User: The target is the CG12780 protein from Sophophora: MSGYQVPLARVTSSERRGFEVSIDDEPGISLFGFHGRLNEPIVDLGNQTWAADIIGKDKDGRWTYTNRDVELKDGDVLYYWTTVRYNGRDYHRMNQSAGF

The starting binder is a nanobody: QVQLQESGGGLVQPGGSLRLSCAASGGTFRTLGMSWVRQAPGEGREWVSSIRIFFSLKFYADSVKGRFTIARDNVKNTLYLLMDSLKSDDTAVYYCAKYTFSSNGRPKSHWGQGTQVTVSS

Modelled complex:
Amino acid sequence: MSGYQVPLARVTSSERRGFEVSIDDEPGISLFGFHGRLNEPIVDLGNQTWAADIIGKDKDGRWTYTNRDVELKDGDVLYYWTTVRYNGRDYHRMNQSAGF
Amino acid sequence: QVQLQESGGGLVQPGGSLRLSCAASGGTFRTLGMSWVRQAPGEGREWVSSIRIFFSLKFYADSVKGRFTIARDNVKNTLYLLMDSLKSDDTAVYYCAKYTFSSNGRPKSHWGQGTQVTVSS
């Protein structure tokens, strides 16, 4: 059975003030989930992590999680996973990371 | 205000089974997920298992995979931990935690009082 695969997310930061994690829209997407932690792999849902369920697209038509609560340092690594609800089913891309 | 009450702990022999329950009430914000966290005497807290509420995701610490099962009854708003093949080093106070979204973008955690599990012969 062929399944939908969650696309690779674009991870960006502007002037190291926060970061964004986003994917392109496509027909059938109704929710974009994000869960992330700096500098350590995610092992629980505790307060050292960020999480969001994004239910609408941004002004550029992308599904975007925006974090403005952290100032990034050289060598910081975001560990994260993303989730997409596609045609009523949930699909996940686990064990992702991105360097800044 | 979120309130959590754990129950179902007790004394059990090695190889035995227990089902822990965590009844949740109150709260005004959407739930991100729930966890079981344990603490043995003289040790720090150890994450055991989590469930993400709006997605089909369950997570387990390596030390409990294949022996413990996390489950949630949405109607009763109750979290369970089914523990099989218990070992003496599973002895701990087991805490239920609930994580809700907050205005500052970080999940807010809410904790119960704990239930004691003792595994000894």

Where do they meet?

Model: Every binding outcome here comes from a computed assessment of the interface, and the structures too are predicted rather than measured. Numbering runs sequentially along each chain, without an antibody scheme.

The site consists of several strands and neighbouring loops. Binder Arg30 and Arg52 form salt bridges with target Asp53. The binder's CDR2 residues Phe55, Leu57 and Phe59 cover a patch including target Leu31, Trp81, His92 and Met94, while binder Trp47, Ser50 and Tyr99 meet the target loop from Asp44 to Gly46.

User: What happens on changing binder Phe54 to Thr?

Model: Phe54, in CDR2, makes a backbone hydrogen bond to target Arg85. The substitution is predicted to be advantageous, and this variant becomes the parent sequence. Thr54 keeps that bond, and also packs against and hydrogen-bonds to target Asp53, while binder Arg52 gains packing with target His35. A small hydroxyl-bearing side chain probably suits the acidic neighbour better.

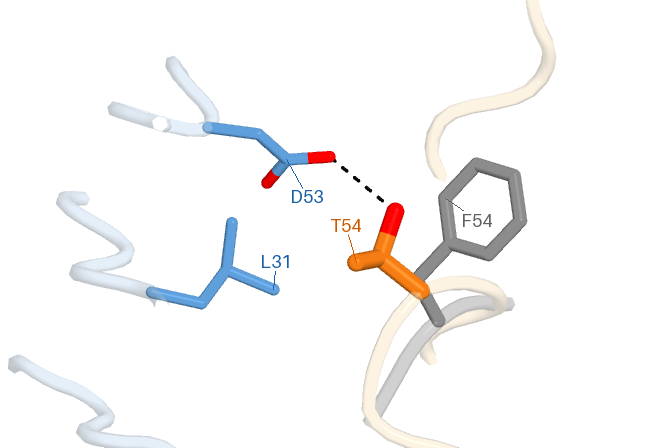
Phe54 to Thr near target Leu31 and Asp53, with the old side chain gray, the new one orange and target residues blue. Dashes in these pictures mark polar contacts in a single prediction; the text follows the consensus of the predictions, so the two can differ.

User: And Phe59 to Tyr?

Model: Phe59 rests against target Trp81. Predicted binding is much weaker, with no reliable placement of the binder. The only addition is a hydroxyl, which may be hard to accommodate on this largely nonpolar patch.

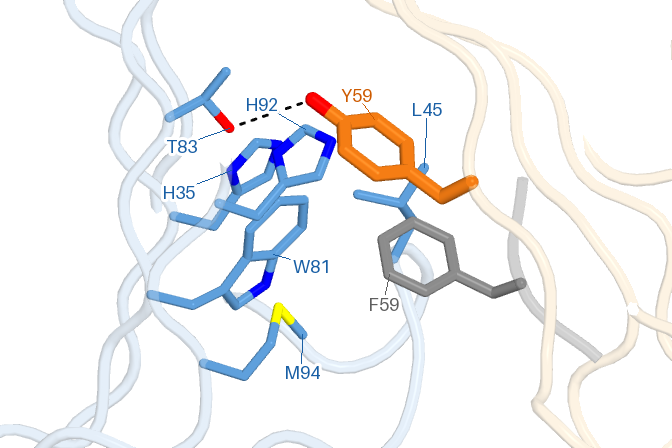
Phe59 to Tyr, with target Leu45, Trp81, His92 and Met94.

User: What about Arg52 to Lys?

Model: Besides its salt bridge to target Asp53, Arg52 packs against and hydrogen-bonds to target His35. Computed binding goes down sharply, and no dependable pose emerges. Positive charge alone seems insufficient, perhaps because lysine lacks the flat, branched group that lets arginine engage both partners.

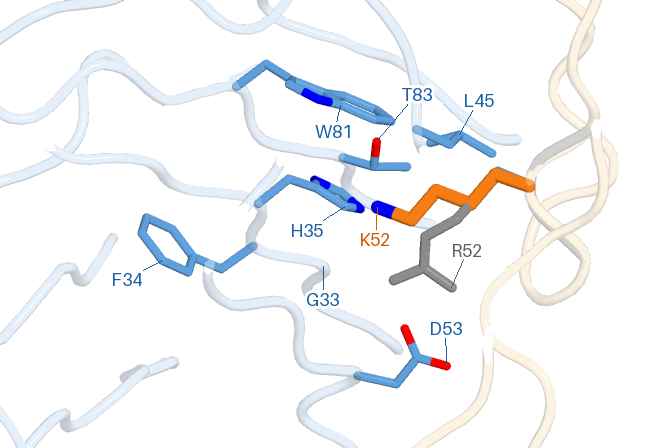
Arg52 to Lys, with target His35, Leu45 and Asp53.

User: How does Tyr99 to Asn fare?

Model: Tyr99, in CDR3, lies against target Leu45 and Gly46. The substitution is predicted to be very damaging, leaving the binder's position uncertain. Asparagine probably cannot cover this loop as a ring does.

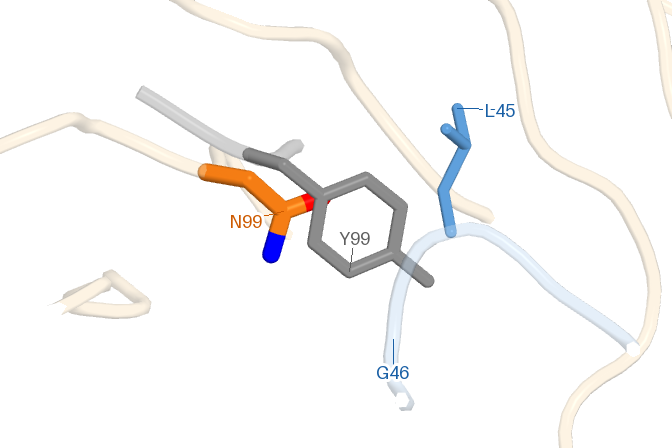
Tyr99 to Asn, beside target Leu45 and Gly46.

User: What about Ser50 to Phe together with Tyr99 to His?

Model: Ser50, in CDR2, touches target Leu45, and Tyr99 touches target Leu45 and Gly46. Predicted binding is much stronger, so both substitutions enter the parent sequence. In a shifted pose, Phe50 reaches target Leu45 and Trp81, while His99 stays against target Gly46. Binder Trp47 gains contact with target Leu45, though binder Arg30 loses its salt bridge. Phenylalanine plausibly fills hydrophobic space that serine leaves open, but this variant cannot divide the credit.

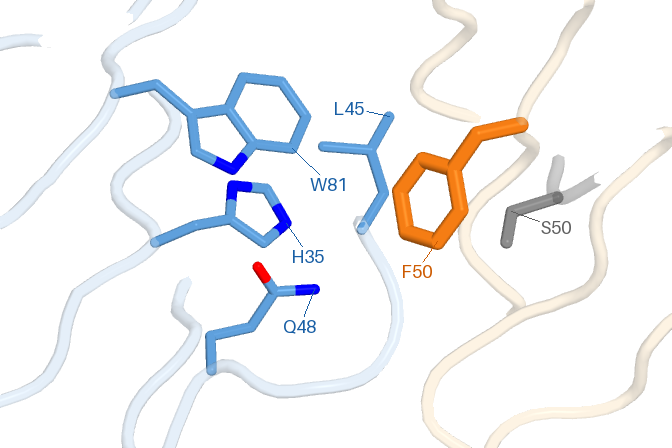
Ser50 to Phe, with target His35, Leu45, Gln48 and Trp81.

User: And Phe50 to Ser with Pro107 to Val?

Model: Phe50 contacts target Leu45 and Trp81, and Pro107, in CDR3, contacts target Asn47. The pair is predicted to be tolerated, with binding about level, and the parent sequence stays. The pose shifts and Ser50 no longer reaches target Trp81. Val107 lies along target Gln48 through Ala51, making a backbone-to-backbone hydrogen bond with target Thr49. A gain there may offset a loss at position 50.

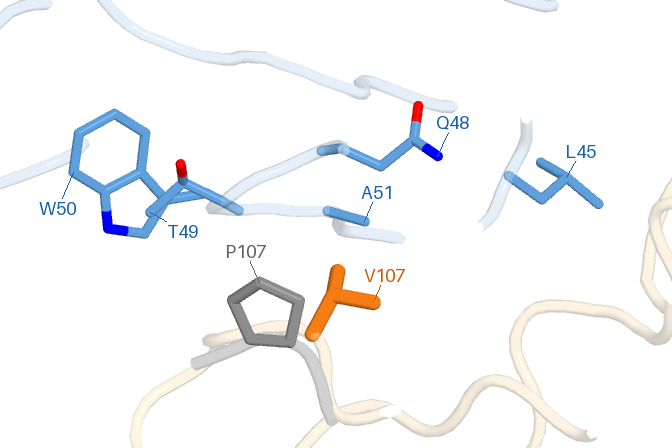
Pro107 to Val, with target Gln48, Thr49, Trp50 and Ala51.

User: What does Arg52 to Leu do?

Model: Arg52 still holds target His35 and Asp53. Leucine is predicted to destabilize the complex greatly. The binder sits differently, with Leu52 making no lasting target contact, presumably because a nonpolar side chain replaces neither the salt bridge nor the hydrogen bond.

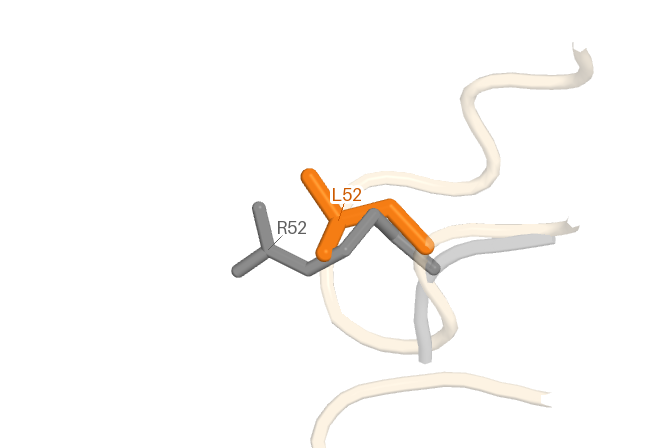
A close-up of Arg52 to Leu in the binder.

User: And Leu32 to Phe?

Model: Leu32, in CDR1, touches target Gln48. Computed binding goes down. Phe32 contacts target Ala51 instead, binder Ser56 loses a backbone hydrogen bond to target Arg85, and binder Leu57 leaves target His35. The bulkier ring may disturb how CDR2 is seated.

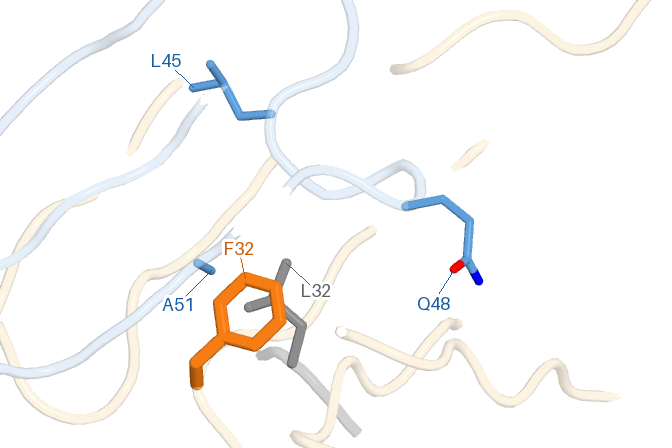
Leu32 to Phe, with target Leu45, Gln48 and Ala51.

User: What about Arg52 to Gln plus Phe101 to Gln?

Model: Arg52 engages target His35 and Asp53, while Phe101, in CDR3, rests on target Thr49. Predicted binding is far weaker, and the model finds no convincing arrangement. Losing the charge, the aromatic surface or both could be responsible.

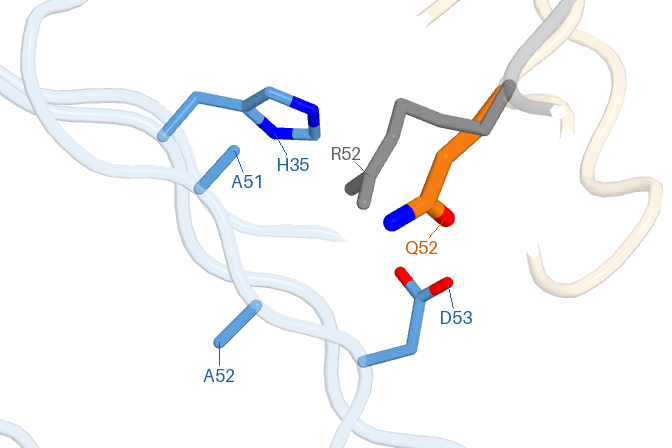
Arg52 to Gln, with target His35, Ala51, Ala52 and Asp53.

User: How does Pro107 to Ile fare?

Model: Pro107 touches target Asn47. Computed binding goes up, and Ile107 joins the parent sequence. It packs against target Thr49, Trp50 and Ala51 and pairs its backbone with that of Thr49. As the pose shifts, binder Arg30 regains its salt bridge to target Asp53, although binder Phe55 gives up some contacts. Like valine, isoleucine offers a branched nonpolar side chain and the backbone NH that proline lacks, which probably suits this target strand.

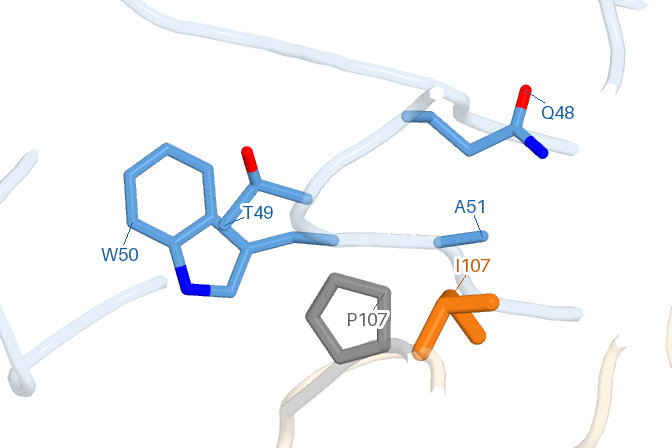
Pro107 to Ile, with target Gln48, Thr49, Trp50 and Ala51.

User: And Phe59 to Asn?

Model: Phe59 now spans target Leu45, Trp81, His92 and Met94. The substitution is predicted to be damaging. Of those partners Asn59 keeps only Leu45, and binder Arg106 loses contact with target Thr49. A short polar side chain seems unable to cover the patch.

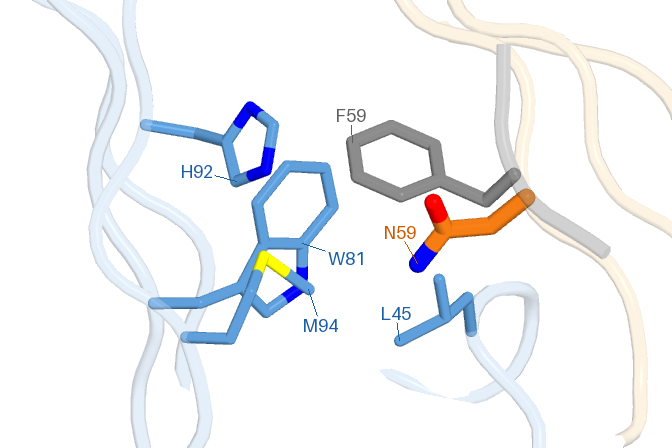
Phe59 to Asn, with target Leu45, Trp81, His92 and Met94.

User: What happens with Arg52 to Asn?

Model: Arg52 links target His35 and Asp53. Computed binding falls steeply, with no trustworthy pose to inspect. Asparagine can form hydrogen bonds, but it is uncharged and probably too short to serve both partners.

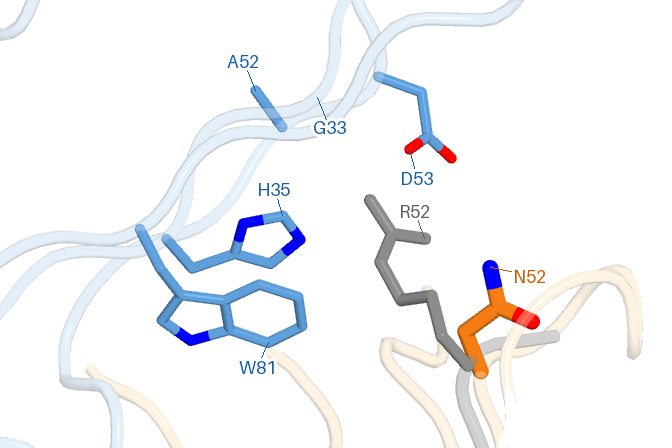
Arg52 to Asn, with target His35, Asp53 and Trp81.

User: What about Phe50 to Gln?

Model: Phe50 sits against target Leu45, Gly46 and Trp81. Predicted binding is much weaker. Gln50 only grazes the two loop residues, and the salt bridge from binder Arg30 disappears. This single substitution supports the idea that a hydrophobic ring is valuable between target Leu45 and Trp81.

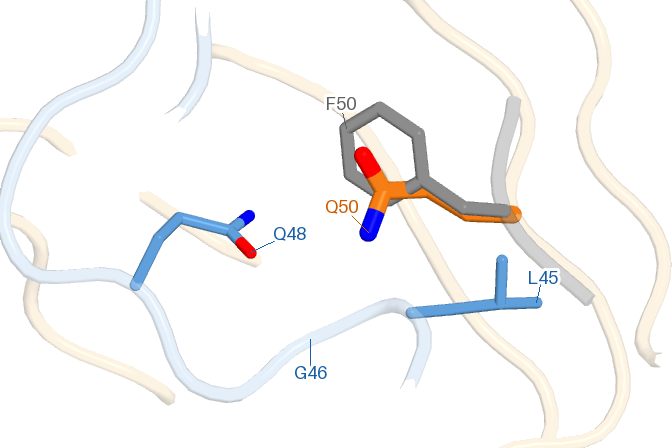
Phe50 to Gln, with target Leu45, Gly46 and Gln48.

User: And Phe55 to Thr?

Model: Phe55 covers target Leu31, Phe32, Gly33, Thr83, Val84 and Asp90. The change is predicted to be highly damaging. Thr55 retains target Leu31 and gains hydrogen bonds to target Asp53 and, through the backbone, target Arg85, but binder Arg30 loses its salt bridge. The new polar contacts apparently cannot repay the loss of broad packing.

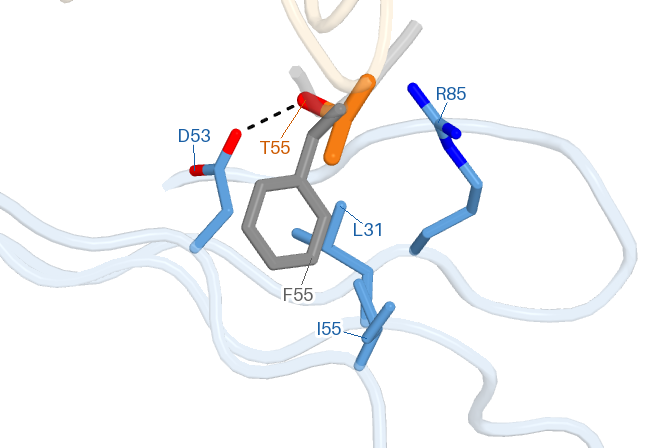
Phe55 to Thr, with target Leu31, Asp53, Ile55 and Arg85.

User: What does Arg106 to Tyr do?

Model: Arg106, in CDR3, leans on target Thr49. Predicted binding is essentially unchanged, and the parent sequence keeps arginine. Tyr106 touches target Trp50 as well as Thr49, and the contacts do not explain why this brings no benefit.

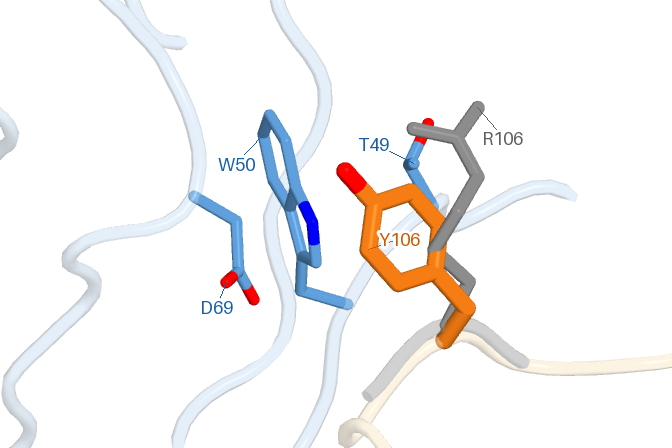
Arg106 to Tyr, with target Thr49, Trp50 and Asp69.

User: How about Arg52 to Tyr with Leu57 to His?

Model: Arg52 holds target His35 and Asp53, and Leu57 lies against target Thr83, Asp90 and His92. Together the substitutions are predicted to destabilize the complex severely. Tyr52 merely brushes target Trp81, His57 has no persistent partner, and binder Phe55 loses part of its packing. CDR2 appears to be unseated, though each substitution's share is unclear.

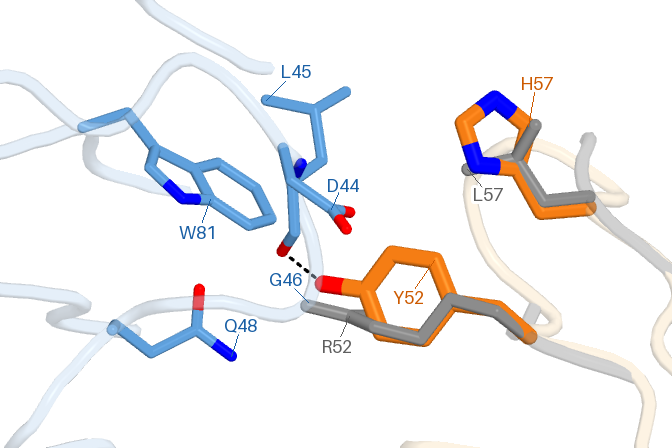
Arg52 to Tyr and Leu57 to His, with target Asp44, Leu45 and Trp81.

User: And Arg52 to Leu, now that the parent sequence carries Ile107?

Model: Arg52 has the same partners, target His35 and Asp53. Computed binding again goes far down, this time without a credible pose. The added CDR3 contacts seem unable to make up for the missing arginine.

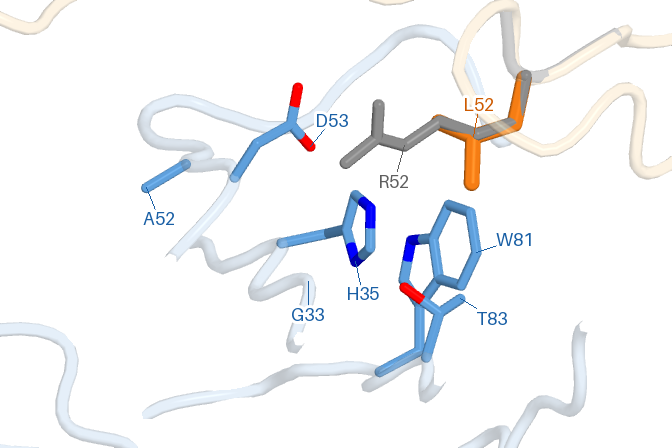
Arg52 to Leu, with target His35, Asp53, Trp81 and Thr83.

User: What about Ser56 to Asp with Phe59 to Tyr?

Model: Ser56, in CDR2, makes a backbone hydrogen bond to target Asp90, and Phe59 contacts target Leu45, Trp81, His92 and Met94. Predicted binding is far weaker. Asp56 only skims target Arg85 and Asp90, while Tyr59 keeps just target His92 and Met94. Repulsion from target Asp90 may contribute, but Tyr59 alone is already very damaging in the earlier prediction, so the aspartate's effect is uncertain.

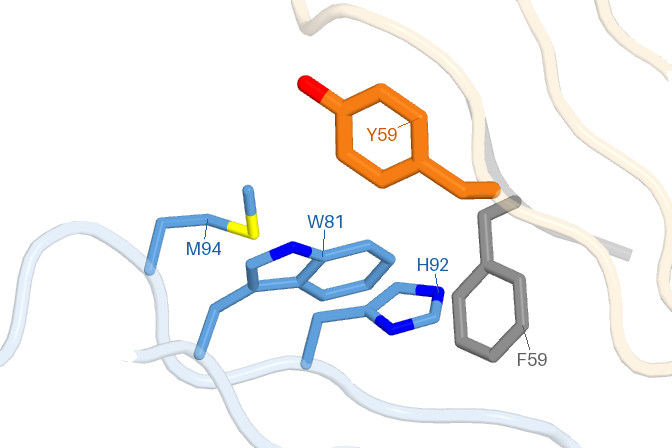
Phe59 to Tyr, with target Trp81, His92 and Met94.

User: Which variant comes out best overall?

Model: The one combining Ser50 to Phe, Phe54 to Thr, Tyr99 to His and Pro107 to Ile. Its interface is confidently modelled, and its predicted binding is much stronger than the starting binder's.

Its sequence is: QVQLQESGGGLVQPGGSLRLSCAASGGTFRTLGMSWVRQAPGEGREWVSFIRITFSLKFYADSVKGRFTIARDNVKNTLYLLMDSLKSDDTAVYYCAKHTFSSNGRIKSHWGQGTQVTVSS

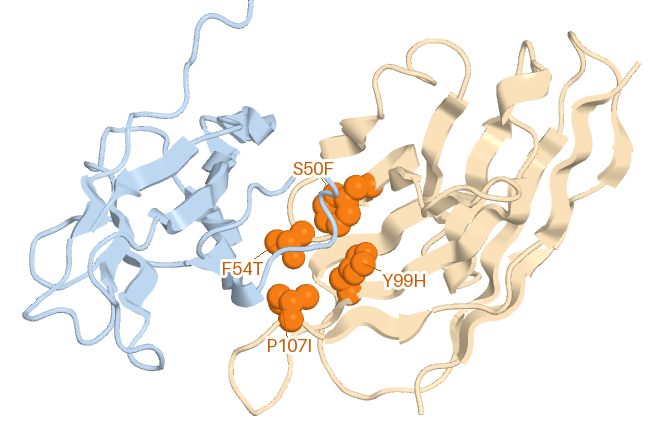
The whole final complex, with the target pale blue, the binder pale orange and side chains that differ from the start as orange spheres.

User: What does this target want from a binder?

Model: The predictions favor an interface carried by CDR2. They favor arginine at binder position 52, joining target His35 and Asp53, and phenylalanines at binder positions 50, 55 and 59, covering the surface around target Leu31, Leu45 and Trp81. Threonine at binder position 54 adds a hydrogen bond to target Asp53, and isoleucine at 107 supplies packing and backbone pairing at target Thr49. A ring at binder position 99 appears to suit the loop at target Gly46.

They argue against replacing binder Arg52, even with lysine, and against trading those phenylalanines for polar residues, including tyrosine at 59. They also disfavor asparagine at binder position 99 and the extra bulk of phenylalanine at 32.